The target was 50S ribosomal protein L18e from Archaea.

Target sequence: MKDSFATAVTEELQRAGRGKDAKFLGNISRLMSKPRKNLASVNLAKLDRITKKGEVVVVPGKLLGTGLLAHKLEIYSFGASKAAVEGVEKAGGSISPILELVKKHPKGTGVRIIK

Starting nanobody, numbered sequentially along its chain: QVQLQESGGGLVQPGGSLRLSCAASGSISGINVTGWYRQTPGNQRELVATIAGEFPGKYADSLKGRFTISRENAENTVYLQMNSLKPEDTAIYYCKYEIQHFVVPDPDYWGQGTQVTVSS

Predicted complex (target, then binder):
């Protein structure tokens, strides 16, 4: 749909990716240009298993609340279930819309993409 | 150019419910954060709720549990369901539509406001 949220976010990432660090943001934009059925869905159990305390993580898709996250993460995604948000915050971390990534981590240094 | 049309305000008794709507039209691609704010005479506008993307809504702490923000993407409409209304909820409610600030320079878009009055 021409006015879908995912389309709008992808367009903003493409605009942001025209800057000095276009490679990182361009990669995120490309991942989000995939059909909605191919966008990432990542649950808390997976995040807990493959990440360490204090990491900065991008999920190019939606975070789901299945499982337990037992350490602090700084997460950016297109969306999250309520259970996922609660699980992240309970672990002392944060989850924000993916476009906030441009403000806080424009170069992508140390940022992991998890799908 | 984004135009916002608010509706759903009115007079309601304490304990009642109202559903506010904010319909966005015009050149609305690229805008993903919508919020409701309210203002009483002599005070600044205060945040009520926001919704971004496919995230759950966020709410001012004092209002959590009574108000629900939701989005209908097909209609570009955001709703504020207000339950268990109290006289202190009486205010003009404004819809605000935001672009991600540091990606694209923009003015924020505001609706004209809709009056909600809660009185016995």

All structures and binding changes described here came from computational prediction, not from laboratory measurement.

## Variant 1: CDR3 positions 100, 102 and 106

The binder received Gln100Leu + Phe102Ala + Asp106Asn. Gln100 had grazed target Leu99 and Glu100, Phe102 had rested on target Val102 and Lys103, and Asp106 had made no lasting contact. The variant was a keeper, predicted to bind better, and became the running best.

The binder settled into a different position. Leu100 met target Pro97, Ala102 lay against target Glu12 and Val102 with a backbone hydrogen bond to Glu12, and Asn106 brushed target Glu100 and Lys103. Binder Ile31 gained target Phe5, Ala8 and Val9, while binder Phe55 left Ser77. The smaller residue at 102 may have allowed a closer approach, though the three mutations shared the credit.

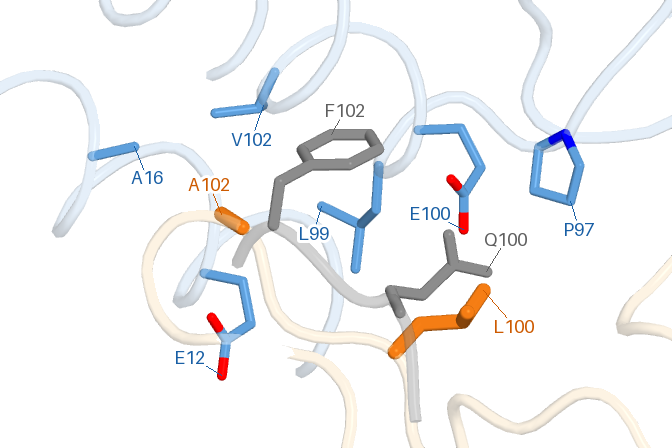
Phe102Ala and Gln100Leu near target Glu12, Pro97 and Val102, with the old binder overlaid on the new pose, old side chains gray, new ones orange and target residues blue. Each close-up shows one of several predicted models, with close polar atoms joined by dashes; only those that persist from model to model count as bonds in the text.

## Variant 2: positions 58 and 104

In Lys58Arg + Val104Ser, the outgoing lysine had hydrogen-bonded to the backbone of target Ile95, and the valine's backbone to target Lys103. With both introduced, predicted affinity rose, and the pair was carried forward.

Arg58 formed a salt bridge with target Glu89, while Ser104 kept the backbone bond. Arginine's longer reach plausibly helped, but neither mutation was tested alone.

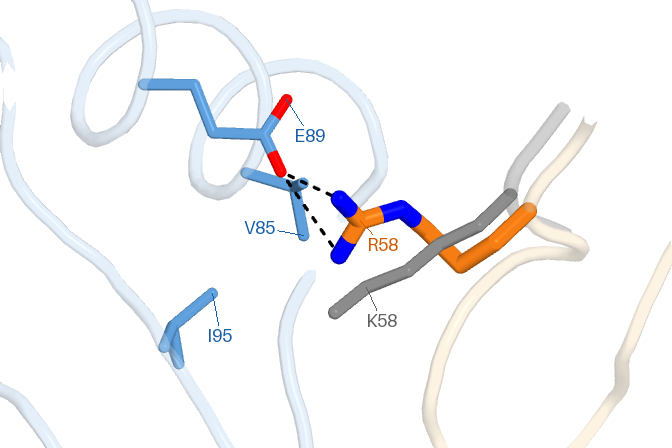
Lys58Arg with target Val85, Glu89 and Ile95.

## Variant 3: CDR2 position 54

Glu54Asn replaced a residue that had a salt bridge to target Arg36, lay against Phe78 and paired backbones with Ala80. Computed against the running best, the outcome was positive for binding, and Asn54 was retained.

The salt bridge disappeared, but Asn54 kept the other contacts and added target Phe5. Binder Ala102 slipped off target Val102. A shorter, neutral side chain may have suited these aromatic neighbors better than a carboxylate, which is costly to shield from water.

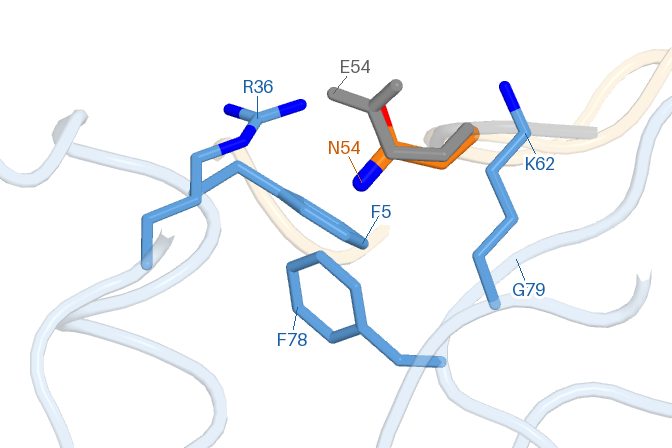
Glu54Asn among target Phe5, Arg36 and Phe78.

## Variant 4: positions 56 and 103

Before Pro56Gly + Val103Ile, the proline had sat against target Ser81, Lys82 and Val85, and the valine against target Ala16. The prediction for this pair was a sharp decrease in affinity, and it was discarded.

Gly56 made only a backbone hydrogen bond with target Ala80, while Ile103 still touched Ala16. Binder Ala102 regained target Val102, but binder Glu98 came near the like-charged target Glu100. Losing proline's packing and rigidity seemed the likelier cause, although the isoleucine could not be cleared.

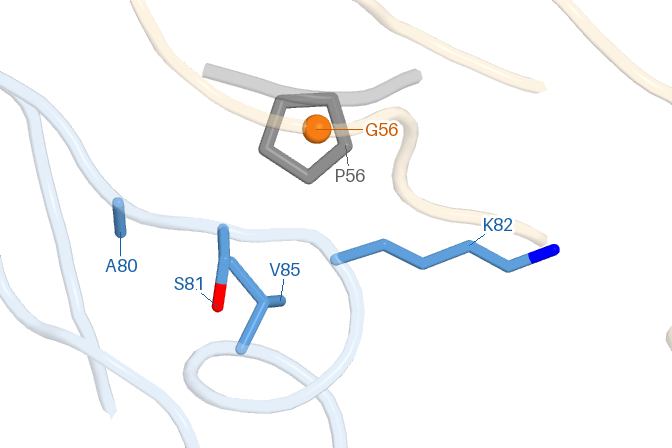
Pro56Gly beside target Ala80, Ser81, Lys82 and Val85.

## Variant 5: CDR2 position 53

Gly53Asn added a side chain where the binder had only skimmed target Phe5. The result was a better predicted binder and the new running best.

Asn53 packed against Phe5, and neighboring Asn54 gained a hydrogen bond to target Arg36. Binder Ala102 recovered target Val102, while Ile31 lost target Ala8. The added side chain probably filled spare room beside the aromatic ring.

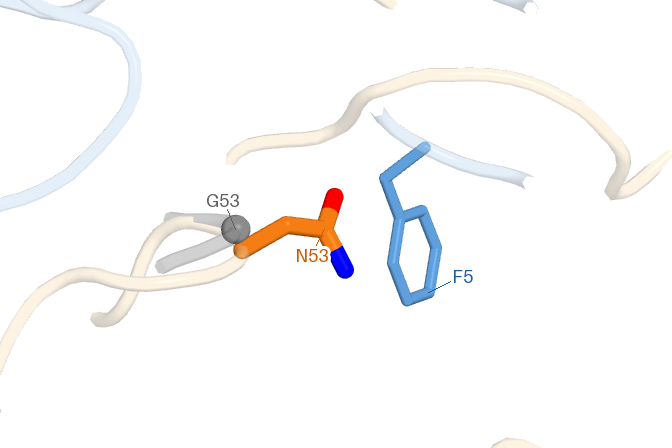
Gly53Asn next to target Phe5.

## Variant 6: positions 58 and 102

Arg58Lys + Ala102Phe restored two starting residues. Arg58 had contacted target Val85 and bridged to Glu89, while Ala102 had touched target Glu12 and Val102, its backbone bonded to Glu12. This variant was dropped, as it was predicted to bind far worse.

Lys58 only brushed target Glu89 and Ile95. Phe102 spread across target Glu12, Arg15, Ala16 and Val102 but lost the backbone bond, and binder Val103 left Ala16. The wider packing apparently could not make up for the lost polar contacts.

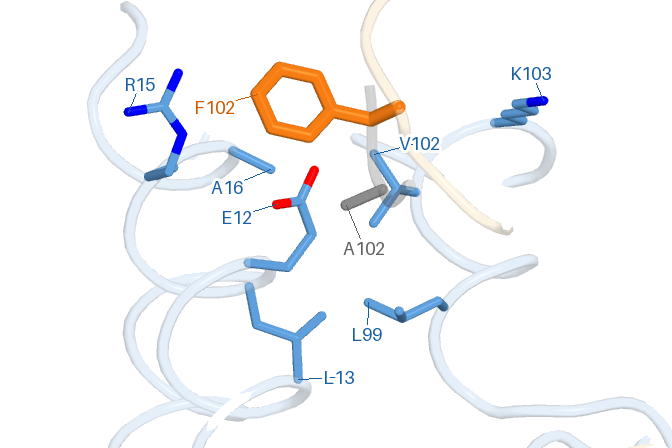
Ala102Phe near target Glu12, Arg15, Ala16 and Val102.

## Variant 7: CDR3 position 102

Ala102Phe was next tried alone, replacing the alanine that lay against target Glu12 and Val102. With it introduced, modelled affinity fell steeply, and the alanine stayed.

Phe102 touched only target Val102, with no backbone bond to Glu12, and binder Arg58 lost target Val85. The ring was sufficient to cause a loss, probably because its bulk kept the loop's backbone from seating against the helix.

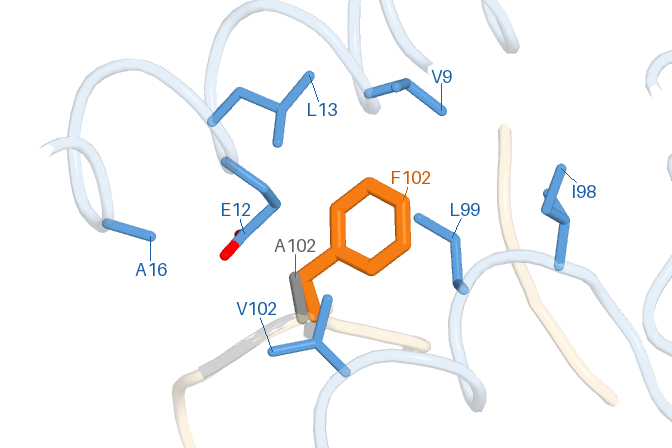
Ala102Phe with target Glu12, Ala16, Leu99 and Val102.

## Variant 8: CDR3 positions 102 and 103

Ala102Phe + Val103Thr changed both the alanine bonded to target Glu12 and the valine resting on target Ala16. Relative to the running best, the computed outcome was negative for binding, and neither was kept.

Phe102 reached target Glu12, Leu25, Leu99 and Val102, again without the backbone bond, and Thr103 moved to target Val102. Binder Asn54 lost its bond to target Arg36, and His101 its packing against Glu12. The ring's different seat may explain why the loss was milder than with Ala102Phe alone.

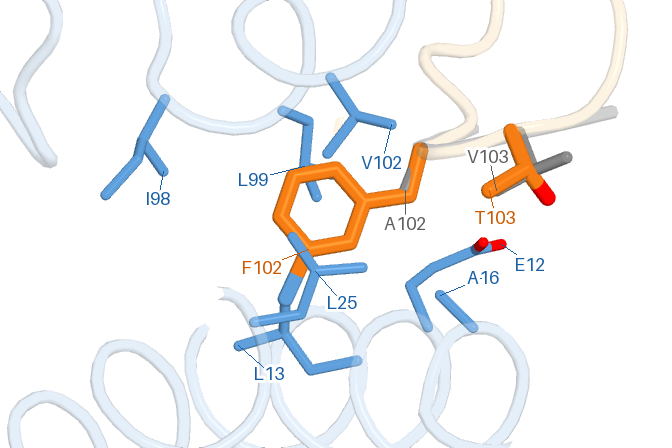
Ala102Phe + Val103Thr near target Glu12, Ala16, Leu25, Leu99 and Val102.

## Variant 9: CDR3 positions 100 and 101

Before Leu100Gly + His101Lys, the leucine had covered target Pro97, Leu99 and Glu100. The histidine had packed against and hydrogen-bonded to target Glu12, with its backbone bonded to Lys103. Affinity was expected to decrease with this pair, so the running best stood.

Gly100 merely grazed target Leu99, and Lys101 kept only the backbone bond, making no salt bridge to Glu12. Binder Asn54 traded target Arg36 for Phe5, and Ile31 regained Ala8. Either the lost hydrophobic cover or the lost hold on Glu12 could have been responsible.

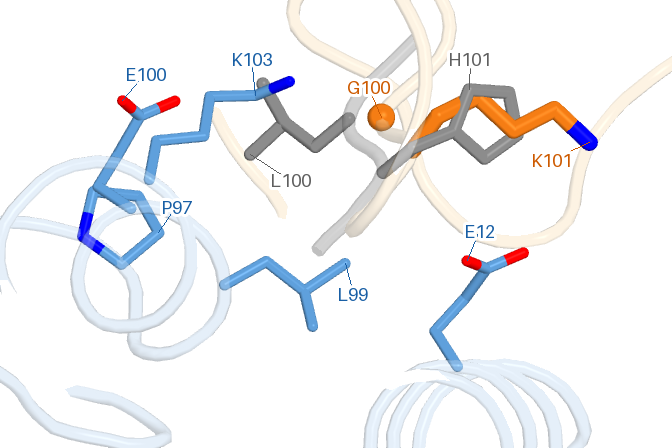
Leu100Gly + His101Lys with target Glu12, Pro97, Leu99, Glu100 and Lys103.

## Variant 10: positions 31 and 55

Ile31Val + Phe55Leu trimmed two hydrophobic residues. Ile31 had touched target Phe5, Val9 and Leu99, while Phe55 had lain across target Phe78, Gly79, Ala80, Ile95, Ser96 and Pro97. The pair gave a far worse predicted binder and was set aside.

No reliable complex emerged, so there were no new contacts to read. Leucine may have been a poor substitute for a broad, flat ring, but the shorter residue at 31 could also have contributed.

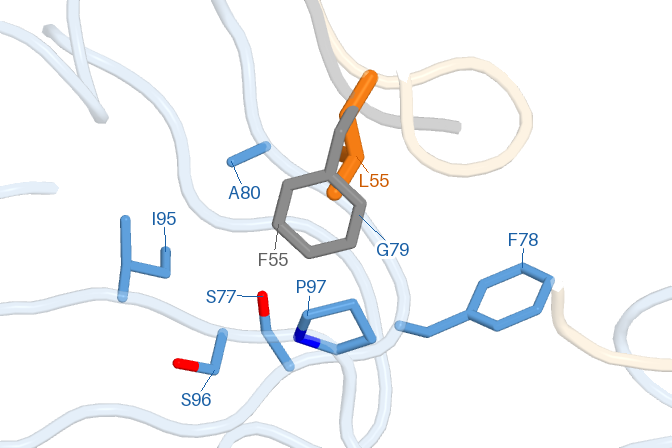
Phe55Leu, overlaid on the earlier design's pose, near target Phe78, Gly79, Ile95 and Pro97.

## Variant 11: CDR1 position 31

Ile31Leu altered the branching of the side chain against target Phe5, Val9 and Leu99. The variant showed essentially no gain and no loss in predicted binding, and Ile31 remained.

Leu31 touched the same residues, suggesting that this patch needed hydrophobic volume more than an exact shape.

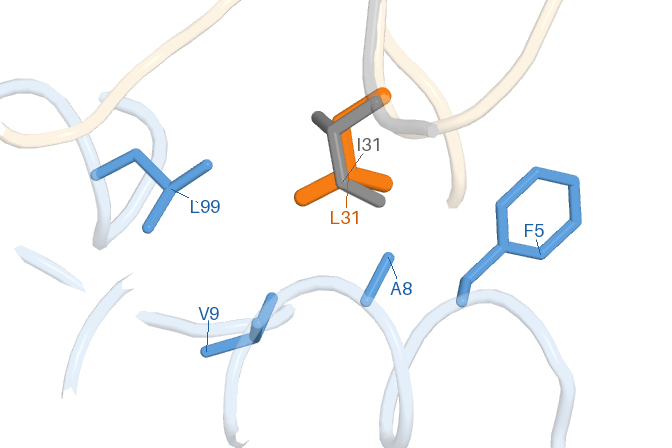
Ile31Leu against target Phe5, Val9 and Leu99.

## Variant 12: positions 55, 101 and 102

Phe55Tyr + His101Gln + Ala102Leu changed the ring lying between target Phe78 and Pro97, along with both residues hydrogen-bonded to target Glu12. With these introduced, computed affinity fell heavily, and all were rejected.

The binder could not be placed with confidence. A buried tyrosine hydroxyl, a lost histidine bond or crowding at 102 were all possible causes, and they could not be separated.

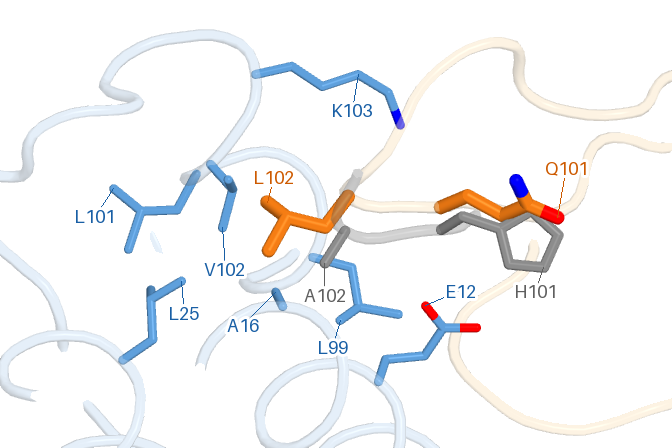
His101Gln and Ala102Leu, overlaid on the earlier design's pose, near target Glu12, Ala16, Val102 and Lys103.

## Variant 13: CDR3 position 105

Pro105Trp replaced a proline in only glancing contact with target Lys103. Computed against the running best, the outcome was strongly negative for binding, and the proline was kept.

Trp105 found no stable partner, and binder Glu98 again approached target Glu100. The contacts hardly explained so large a loss. Proline may have been holding the loop in shape.

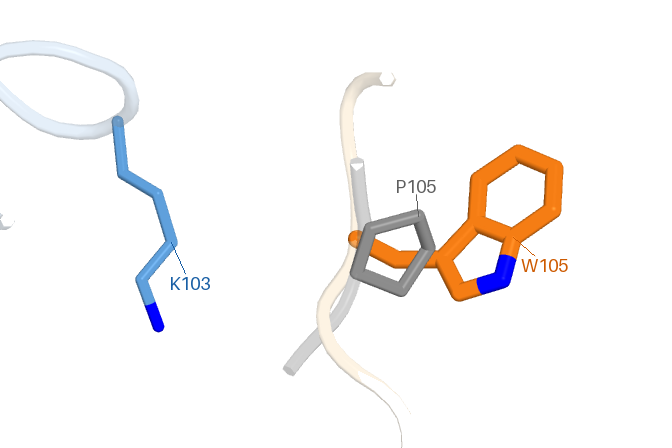
Pro105Trp near target Lys103.

## Variant 14: CDR2 position 54

Asn54Gly removed a side chain that had hydrogen-bonded to target Arg36 and leaned on Phe78. The predicted effect was a decrease in affinity, so Asn54 stayed.

Gly54 retained only the backbone pairing with target Ala80. Binder Ala102 lost its packing against target Glu12, while Ile31 picked up Ala8. Together with Glu54Asn, this suggested that the site favored a compact, neutral side chain still able to reach Phe78.

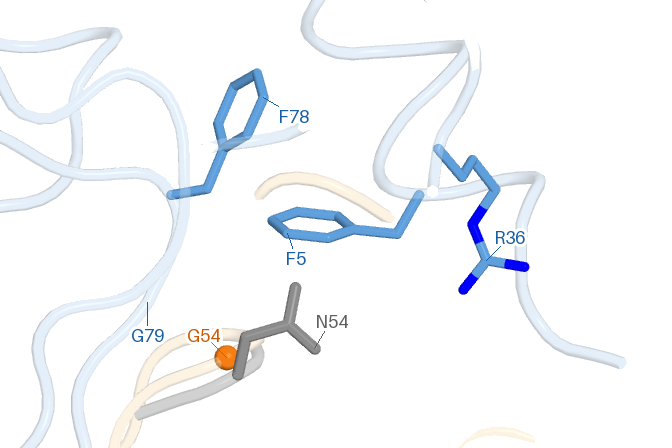
Asn54Gly with target Phe5, Arg36 and Phe78.

## Variant 15: positions 55, 100 and 104

In Phe55Met + Leu100Phe + Ser104Asp, the outgoing Phe55 had spanned target Phe78 to Ala80 and Ile95 to Pro97. Leu100 had covered target Pro97, Leu99 and Glu100, and Ser104's backbone had bonded to target Lys103. The combination yielded a much worse predicted binder and was not adopted.

The modelled arrangement was too uncertain to interpret. Every variant replacing Phe55 had ended this way, which pointed to its importance, but each had carried other mutations too.

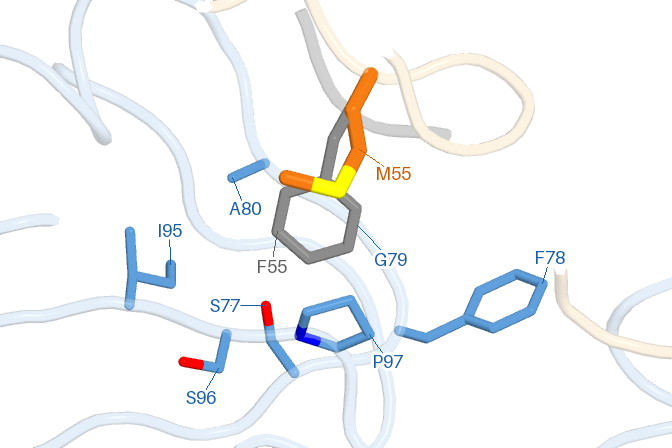
Phe55Met, overlaid on the earlier design's pose, near target Phe78, Gly79, Ile95 and Pro97.

## Variant 16: CDR1 position 30

Gly30Leu enlarged a residue that had lightly touched target Phe5 and Ala8. The variant was dropped, with binding predicted to be far worse.

Leu30 only brushed Ala8. Binder Ile31 lost target Phe5, and His101 lost both its hydrogen bond and its packing with target Glu12. The added bulk, or the loss of glycine's backbone freedom, probably disturbed the fit along that helix.

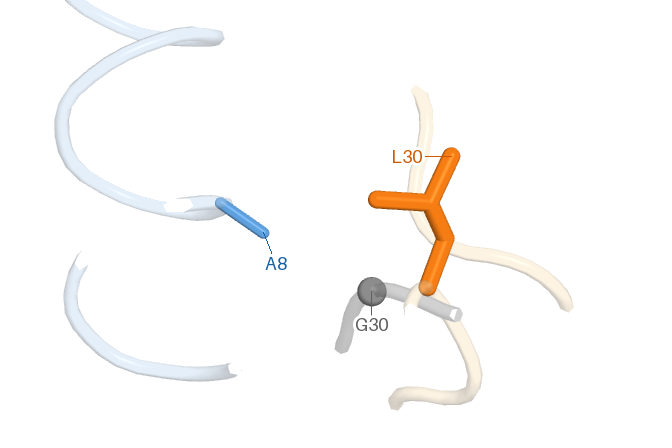
Gly30Leu beside target Ala8.

## The final design and what the predictions favored

The overall best was variant 5, carrying Gly53Asn + Glu54Asn + Lys58Arg + Gln100Leu + Phe102Ala + Val104Ser + Asp106Asn. It was predicted to bind far better than the starting nanobody, with a confidently modelled interface.

Final sequence: QVQLQESGGGLVQPGGSLRLSCAASGSISGINVTGWYRQTPGNQRELVATIANNFPGRYADSLKGRFTISRENAENTVYLQMNSLKPEDTAIYYCKYEILHAVSPNPDYWGQGTQVTVSS

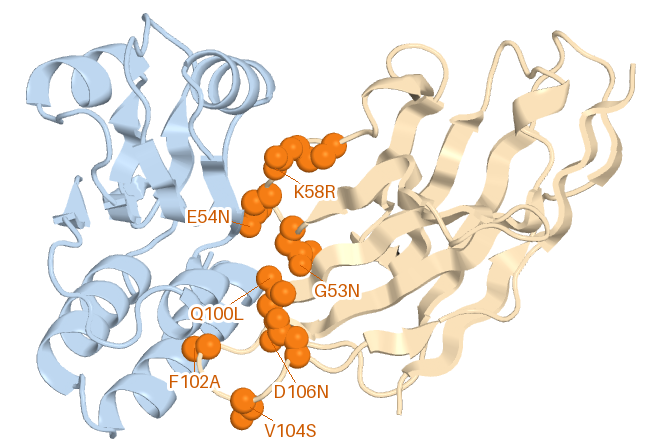
The final complex, with the target pale blue, the binder pale orange and side chains that differ from the start shown as orange spheres.

In CDR2, the predictions favored Phe55 over the target's Phe78 to Ala80 and Ile95 to Pro97 stretches, with Pro56 against Lys82 and Val85. Around them, they favored neutral amides at 53 and 54, facing target Phe5, Arg36 and Phe78, and an arginine at 58 reaching target Glu89. In CDR1, either isoleucine or leucine at 31 served the patch of target Phe5, Val9 and Leu99.

In CDR3, they favored Leu100 over target Pro97 and Leu99, His101 bonded to target Glu12, and a small residue at 102 whose backbone could also reach Glu12. Binder Val103 covered target Ala16, while Asn106 and the backbones of 101 and 104 hydrogen-bonded to target Lys103. The preferences at 55, 56, 58, 100 and 101 rested on combined mutations and were less certain.

The clearest things to avoid, each a predicted loss on its own, were phenylalanine at 102, leucine at 30, tryptophan at 105, and glycine or the original glutamate at 54. Added bulk near the target's first helix tended to cost the hydrogen bonds to Glu12, and extra packing did not repay that loss.